Target, an HNH nuclease domain-containing protein from Alphaproteobacteria: MERTETHKITITLKFELLLCGNICCSICGQPILKKQKMSIDHYIPKMHGGTDFRDNLFPAHQICNSIKGELMPDEFNARKAEMFQHALDTWRLKKSEKEIVANALAHMNEK

Starting minibinder: SMYNFSLSELEDLLAYFAGLSKSKLNRFLRLLISNGDPRGARKFKRLHRQLQKLRKEQIKSGDPKKFVKKNAYQLAKIISQMAKIIDDAQ

Here is the predicted structure of the unmutated complex.
Amino acid sequence: MERTETHKITITLKFELLLCGNICCSICGQPILKKQKMSIDHYIPKMHGGTDFRDNLFPAHQICNSIKGELMPDEFNARKAEMFQHALDTWRLKKSEKEIVANALAHMNEK
Amino acid sequence: SMYNFSLSELEDLLAYFAGLSKSKLNRFLRLLISNGDPRGARKFKRLHRQLQKLRKEQIKSGDPKKFVKKNAYQLAKIISQMAKIIDDAQ
């Protein structure tokens, strides 16, 4: 199974999302700001049968998408704070990525 | 380097990018300029114009799928460069 998104769908979707502005990350809920790398998240990962239809595709910070990996939504939601904290503590993050992860953790604690 | 596009994807992307409204094109060019990439904006505009010319040729050919197959390398080259500019934006 393809581990990457089809190029047509991801390219045209990213183009349209860049033009919309005011885009929030579907994973952490925070705005995707200028100079923060955006990617397209498969809500249900392709590895687990997730489709390339629009209802399965959402904008996300690239780093948030990397932290989620290939987890199904229920498992990810249950472990989200743990996984973000682990990435903050152990991954080699750029300054911008550290800010994204730290802000995401702060937002999760406001629940 | 070049994305691995299928012939079907090249046909769809040719139609999509050649068919961009002036408004959408100009908004993206302004986004690139505001992000500090005016050279990327000029390149994207030139590549878009190249696709428009190819789209006109495709329509004149009367066989759009055969046109794409015959011109696949050129289309992939142009579209890959546009895709890289989009991926690098933000």

All structures and changes in binding described here come from computation, not measurement.

## Step 1

What do E9K, N35E and D87F do to the starting binder?

Prediction: Affinity falls sharply, and the model cannot place the variant reliably. In the parent (the best design so far), E9 hydrogen-bonds to the backbone of target K8, D87 bonds through its own backbone to target K14, and N35 only grazes target K34. Putting a positive charge beside target K8 may be costly, but the three changes cannot be separated.

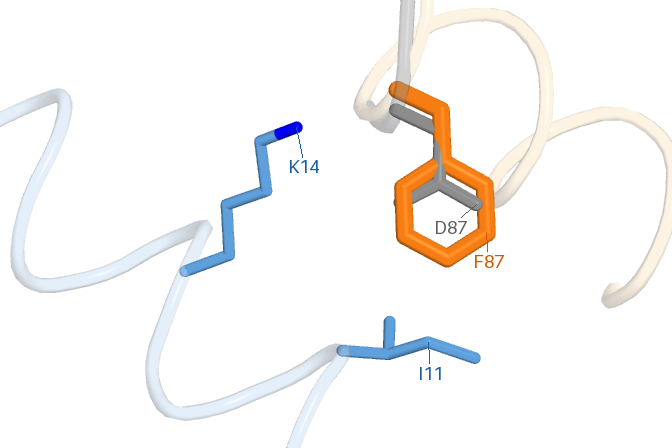
D87F overlaid on the parent's pose near target I11 and K14, with the old side chain gray, the new one orange and target residues blue. Here and below, any dashes link polar atoms that lie close in one sampled model; the text counts only contacts that most of the models share.

## Step 2

How does the binder respond to L13P with L31M?

Prediction: It is far less likely to bind, by the model, and has no dependable pose. The parent's L13 rests against target K8, and L31 against target L18. Proline lacks the backbone NH that a helix needs, so it plausibly disrupts helix 1, masking any effect of the methionine.

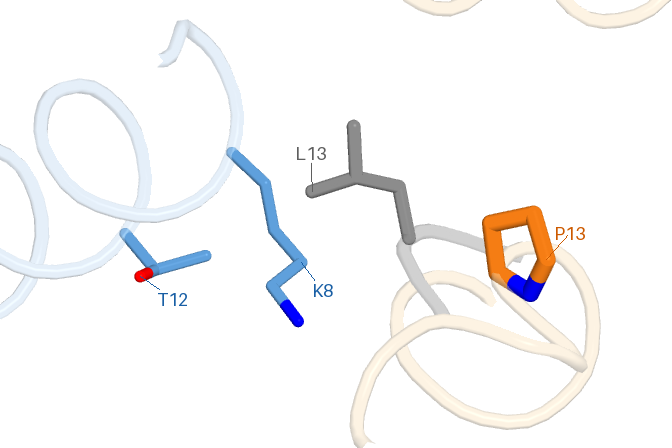
L13P overlaid on the parent's pose, with target K8 and T12.

## Step 3

What follows from L20Y, I86M and D87S together?

Prediction: Affinity drops steeply, leaving the binding position uncertain. Binder L20, in a loop, and I86, in helix 4, both touch target F15, while I86 and D87 meet target K14. Reshaping two neighbors of one aromatic ring may spoil a close hydrophobic fit.

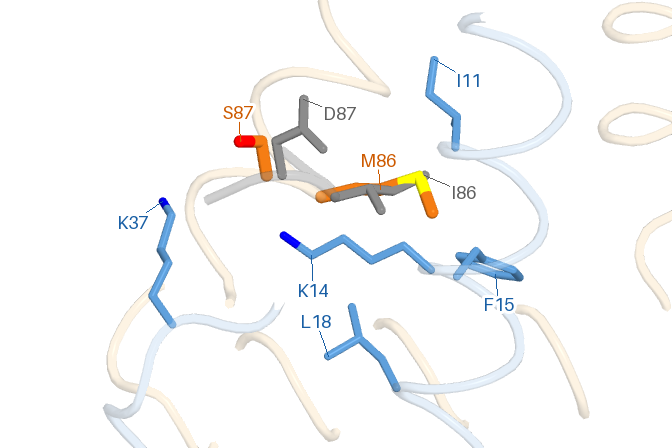
I86M and D87S overlaid on the parent's pose, with target I11, K14, F15, L18 and K37.

## Step 4

What is the effect of Y3E and E9D, near the binder's N-terminus?

Prediction: Affinity is about unchanged, so the parent stays. E3 keeps the tyrosine's contact with target H7 and adds a hydrogen bond to it. The shorter D9 trades a hydrogen bond with the backbone of target K8 for a salt bridge to its side chain. Binder Q90 loses its contacts with target L18 and L33, so gains and losses may cancel.

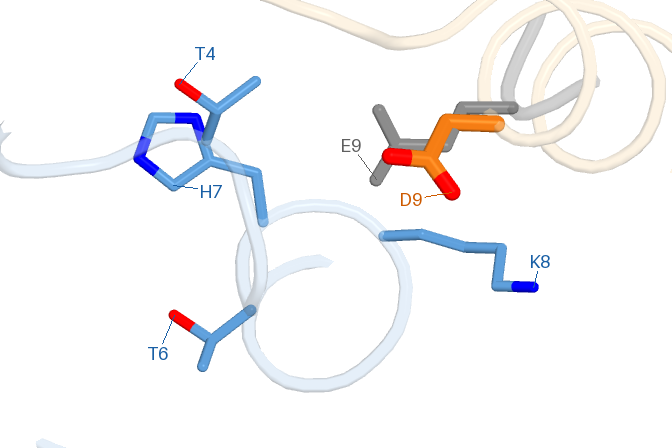
E9D beside target T4, T6, H7 and K8.

## Step 5

How do K24E in helix 2 and K60A in helix 3 affect binding?

Prediction: Affinity rises, and this variant becomes the parent. Binder position 24 still touches target L19 but gives up its salt bridge to target E16, and position 60 has no lasting contact before or after. Elsewhere, binder E9 gains hydrogen bonds to the backbone of target T6 and H7, while binder Y16, D87 and Q90 each lose a hydrogen bond. The contacts at the changed sites do not explain the improvement.

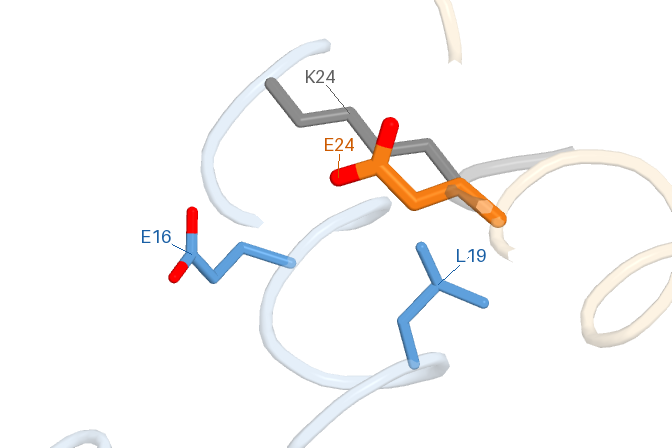
K24E beside target E16 and L19.

## Step 6

What happens with Y3T and R27Y?

Prediction: By the model, binding becomes much less likely, with no trustworthy arrangement of the complex. The parent's Y3 lies against target H7, and R27 both touches target L19 and hydrogen-bonds to its backbone. Threonine offers less surface, and a rigid tyrosine may be unable to reproduce the flexible arginine's bond.

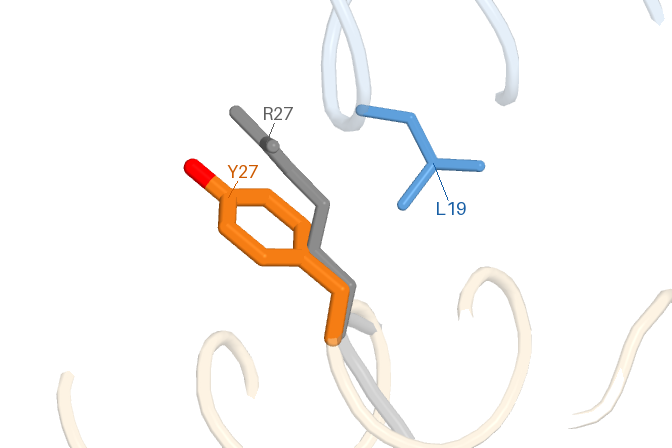
R27Y overlaid on the parent's pose, with target L19.

## Step 7

Where do F17I and D87S leave the design?

Prediction: Affinity is far lower, and the pose is unresolved. In the parent, F17 spans target I11 and F15, and D87 now forms a salt bridge with target K14. Isoleucine is smaller than the ring it replaces and serine is uncharged, so either change could weaken the interface.

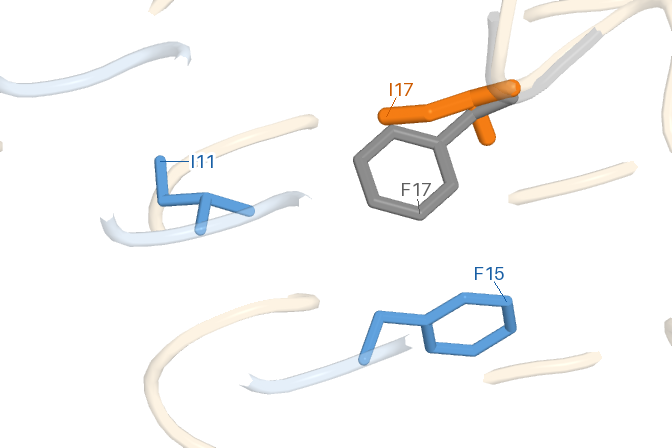
F17I overlaid on the parent's pose, with target I11 and F15.

## Step 8

What comes of replacing two phenylalanines, through F5V and F28H?

Prediction: The variant is much less likely to bind, by the model, which finds no convincing placement. Binder F5 covers target H7 and I11, and F28 sits against target F15, L18 and L19. Valine has less reach, and polar histidine seems a poor match for so hydrophobic a patch.

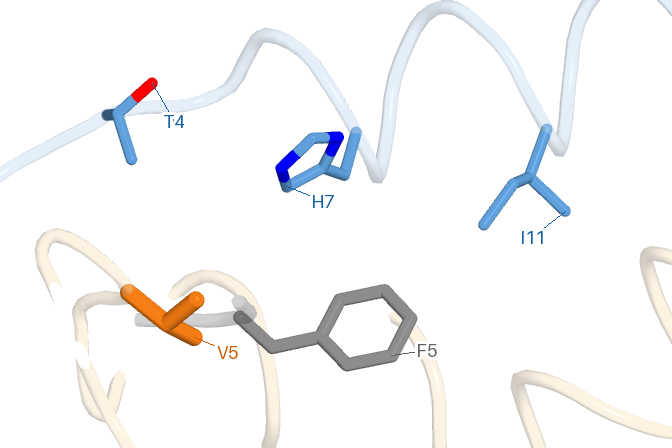
F5V overlaid on the parent's pose, with target T4, H7 and I11.

## Step 9

How does the binder fare with F28Y, A89P and Q90K?

Prediction: Affinity declines heavily, and no reliable pose emerges. Tyrosine adds a hydroxyl where F28 meets target F15, L18 and L19, and burying it could be costly. Proline may also distort the end of helix 4, where A89 brushes target L18 and neighboring Q90 hydrogen-bonds to the backbone of target Q36.

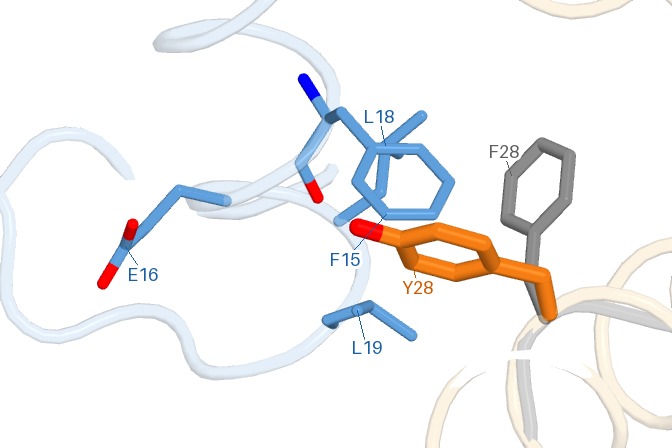
F28Y overlaid on the parent's pose, with target F15, E16, L18 and L19.

## Step 10

What do M2I, R27K and L31Y bring?

Prediction: Binding is more likely, by the model, and all three changes carry forward. K27 preserves the arginine's contact and hydrogen bond with target L19, Y31 takes over the leucine's place against target L18, and position 2 still makes no stable contact. Binder Y3 gains a contact with target I11, and binder N35 a hydrogen bond to target K35. The larger ring at 31 may cover the target better, but its share of the gain is unknown.

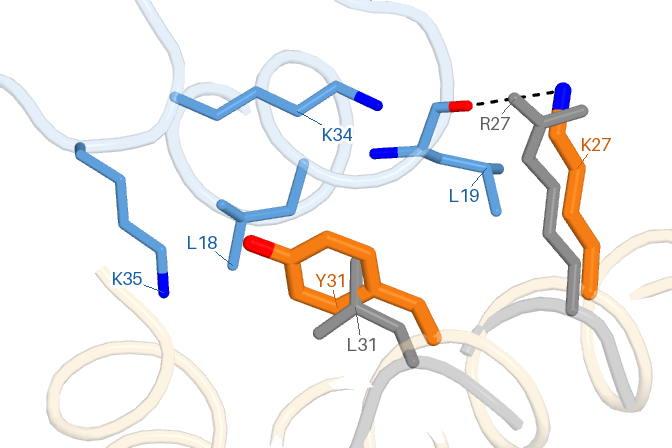
L31Y and R27K beside target L18, L19, K34 and K35.

## Step 11

What is the result of Y3E, F17L and Q90F?

Prediction: Affinity falls, so the parent is kept. The pose shifts, and F90 exchanges a hydrogen bond to the backbone of target Q36 for broad contact with target K14, L17, L18, M38, S39 and I40. However, E3 and L17 no longer hold the target where the rings met its H7, I11 and F15, and binder E9 loses bonds to the backbone of target T6 and H7. The new patch apparently does not repay these losses.

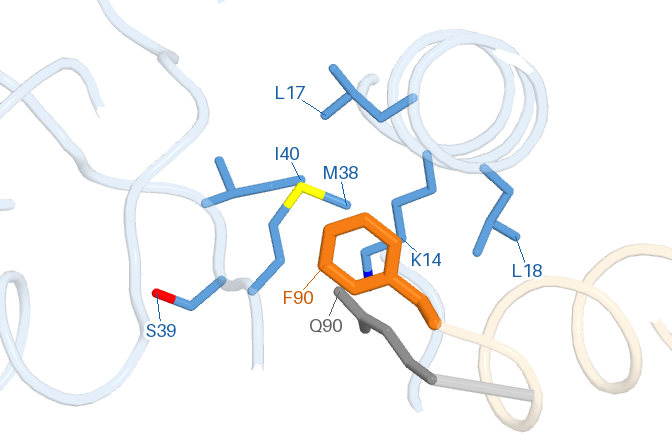
Q90F, with the old binder overlaid on the new pose, beside target K14, L17, L18, M38, S39 and I40.

## Step 12

What does the pair L20F and F28G do?

Prediction: Affinity plunges, and the model cannot settle on a pose. Both parent residues touch target F15, and F28 also meets target L18. Glycine removes that side chain and tends to loosen a helix, which a ring added at 20 seems unable to offset.

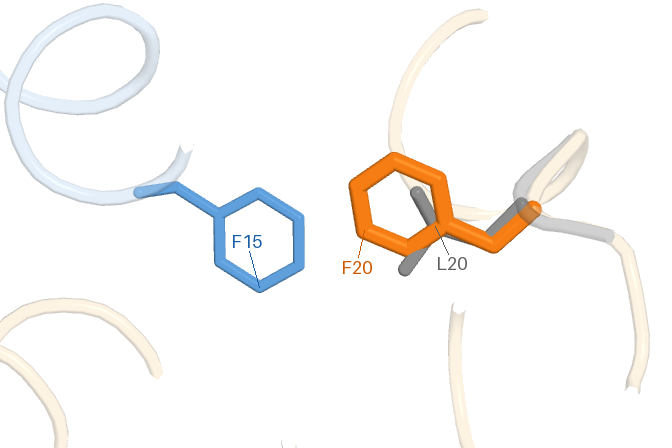
L20F overlaid on the parent's pose, with target F15.

## Step 13

How do F5L, E9G and F28I play out?

Prediction: The design is far less likely to bind, by the model. G9 only skims target K8, whereas E9 hydrogen-bonded to the backbone of target T6, H7 and K8. L5 exchanges target I11 for K8, I28 exchanges target L18 for L19, and binder Y3 and L20 lose their contacts. New contacts from binder S1, L13 and Y31 appear insufficient, and the lost glutamate bonds are a plausible contributor.

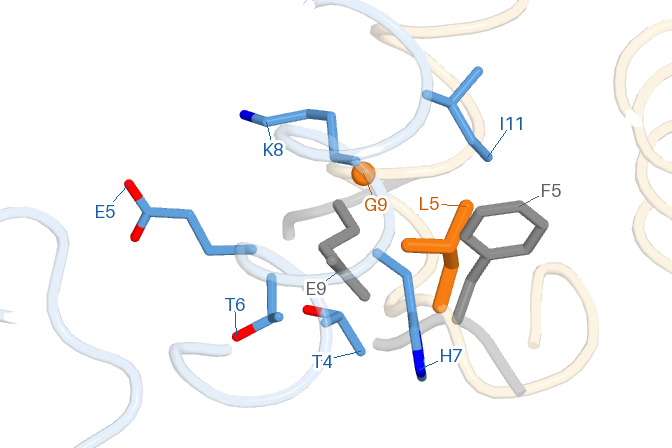
E9G and F5L beside target T4, E5, T6, H7, K8 and I11.

## Step 14

What happens when E9I joins N35Q and Q90D?

Prediction: There is a large fall in affinity, and the pose is doubtful. Isoleucine's side chain cannot accept the hydrogen bonds that E9 takes from the target backbone. The other changes alter the reach of side chains bonded to target K35 and Q36, so they may contribute too.

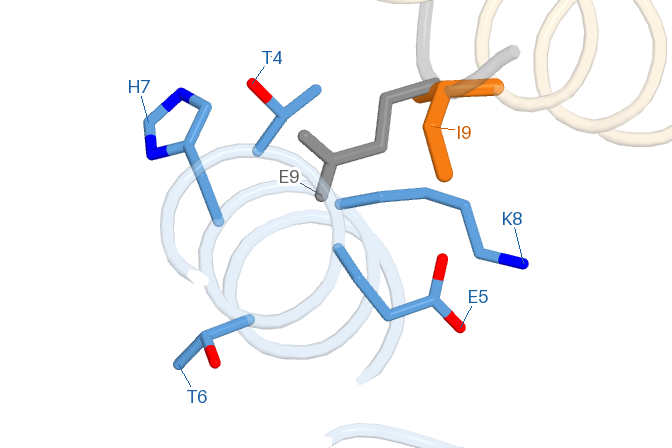
E9I beside target T4, E5, T6, H7 and K8.

## Step 15

How does binding respond to D12E and K27Y?

Prediction: Affinity sinks a long way, with no secure placement. Binder D12 forms a salt bridge with target K8, and glutamate keeps the charge but lengthens the reach. Tyrosine at 27 again replaces a flexible donor to the backbone of target L19, as in step 6, which makes it a suspect without isolating it.

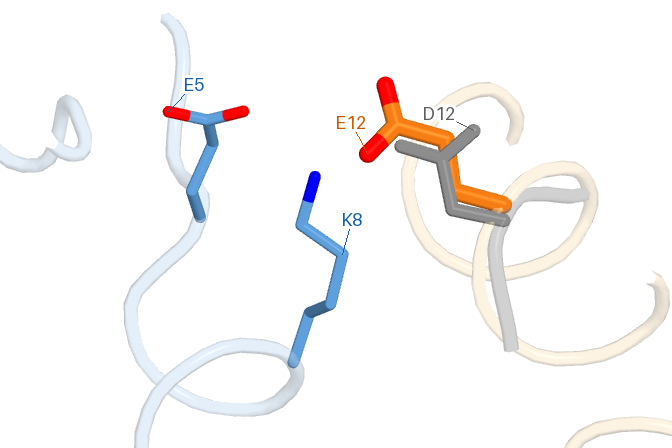
D12E overlaid on the parent's pose, with target E5 and K8.

## Step 16

What is the outcome of E9K with F28M?

Prediction: By the model, binding is much less likely and its geometry unclear. Lysine puts a positive hydrogen-bond donor where E9 accepts bonds from the backbone of target T6, H7 and K8. Methionine stays hydrophobic but lacks the flat ring that F28 sets against target F15 and L18.

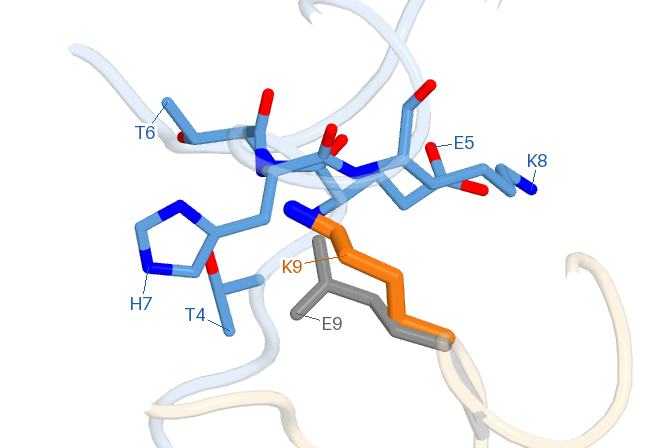
E9K overlaid on the parent's pose, with target T4, E5, T6, H7 and K8.

## Step 17

What do N71H and I86L, both in helix 4, do?

Prediction: Affinity goes up, making this the new parent. L86 keeps the isoleucine's contacts with target K14 and F15 and also reaches target L18, while position 71 has no persistent contact either way. Binder L13 now meets target I11, Y31 meets target K34, and the backbone of D87 bonds to target K37. Leucine's different branching may fit this surface better, though H71 could help indirectly.

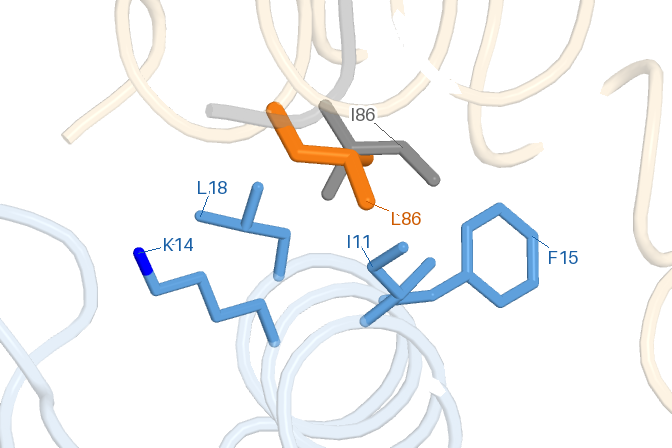
I86L beside target I11, K14, F15 and L18.

## Step 18

How does the design fare with Y3F, E9G and D87A?

Prediction: Affinity falls drastically, and no credible pose is found. Phenylalanine retains the ring that Y3 lays on target H7 and I11. The other changes seem likelier causes, since they remove the acid that holds the backbone of target T6, H7 and K8 and the acid paired with target K14.

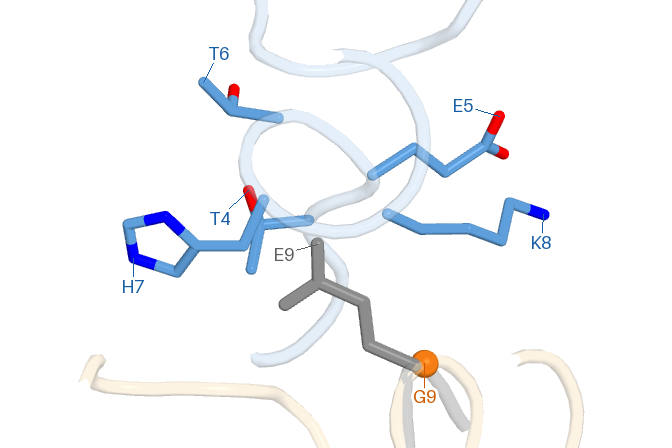
E9G overlaid on the parent's pose, with target T4, E5, T6, H7 and K8.

## Step 19

What follows from S8Q, R30N and L47A?

Prediction: Affinity holds roughly level, and the parent remains. None of the three original residues keeps a regular contact with the target, and of their replacements only Q8 reaches it, brushing target R3. Their small part in the interface probably explains the tolerance.

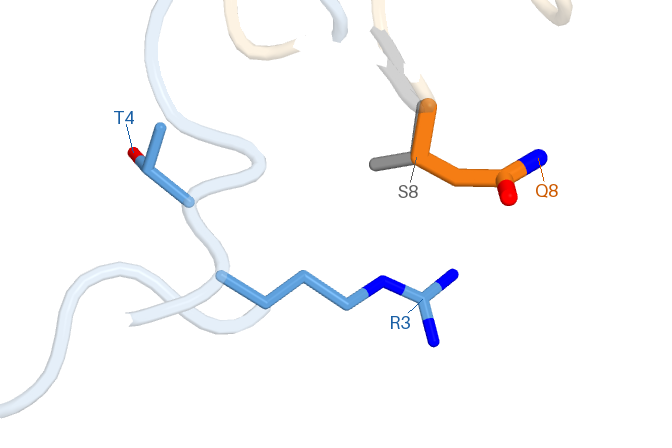
S8Q beside target R3 and T4.

## What this target wants

The best design comes from step 17 and is predicted to bind far better than the start. It carries M2I, K24E, R27K, L31Y, K60A, N71H and I86L, and its modelled interface is confident.

Final sequence: SIYNFSLSELEDLLAYFAGLSKSELNKFLRYLISNGDPRGARKFKRLHRQLQKLRKEQIASGDPKKFVKKHAYQLAKIISQMAKILDDAQ

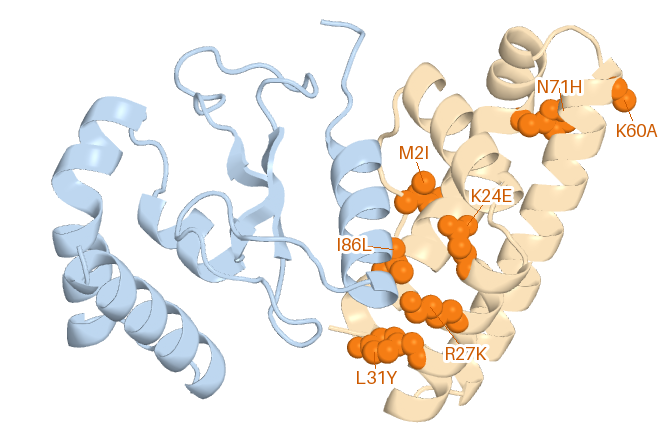
The final complex, with the target pale blue, the binder pale orange and side chains that differ from the start as orange spheres.

The predictions favor hydrophobic cover for the target helix bearing I11, F15, L18 and L19. The binder supplies it with rings at Y3, F5, Y16, F17, F28, Y31 and F44, and aliphatic side chains at L13, L20, A83 and L86. Every variant replacing F5, F17, L20 or F28 has lower predicted affinity.

Around this core, the predictions favor acids at binder position 9, where glutamate holds the backbone of target T6, H7 and K8, and at 12 and 87, where aspartates pair with target K8 and K14. Position 27 suits a flexible donor, lysine or arginine, for the backbone of target L19, and Q90 bonds to the backbone of target Q36 and M38.

The predictions argue against removing the acids at 9 and 87, shrinking or adding polarity to the ring at 28, placing rings at 20 or 27, and putting proline in the contacting helices. Because every step combines changes, these preferences are inferences from patterns rather than isolated effects.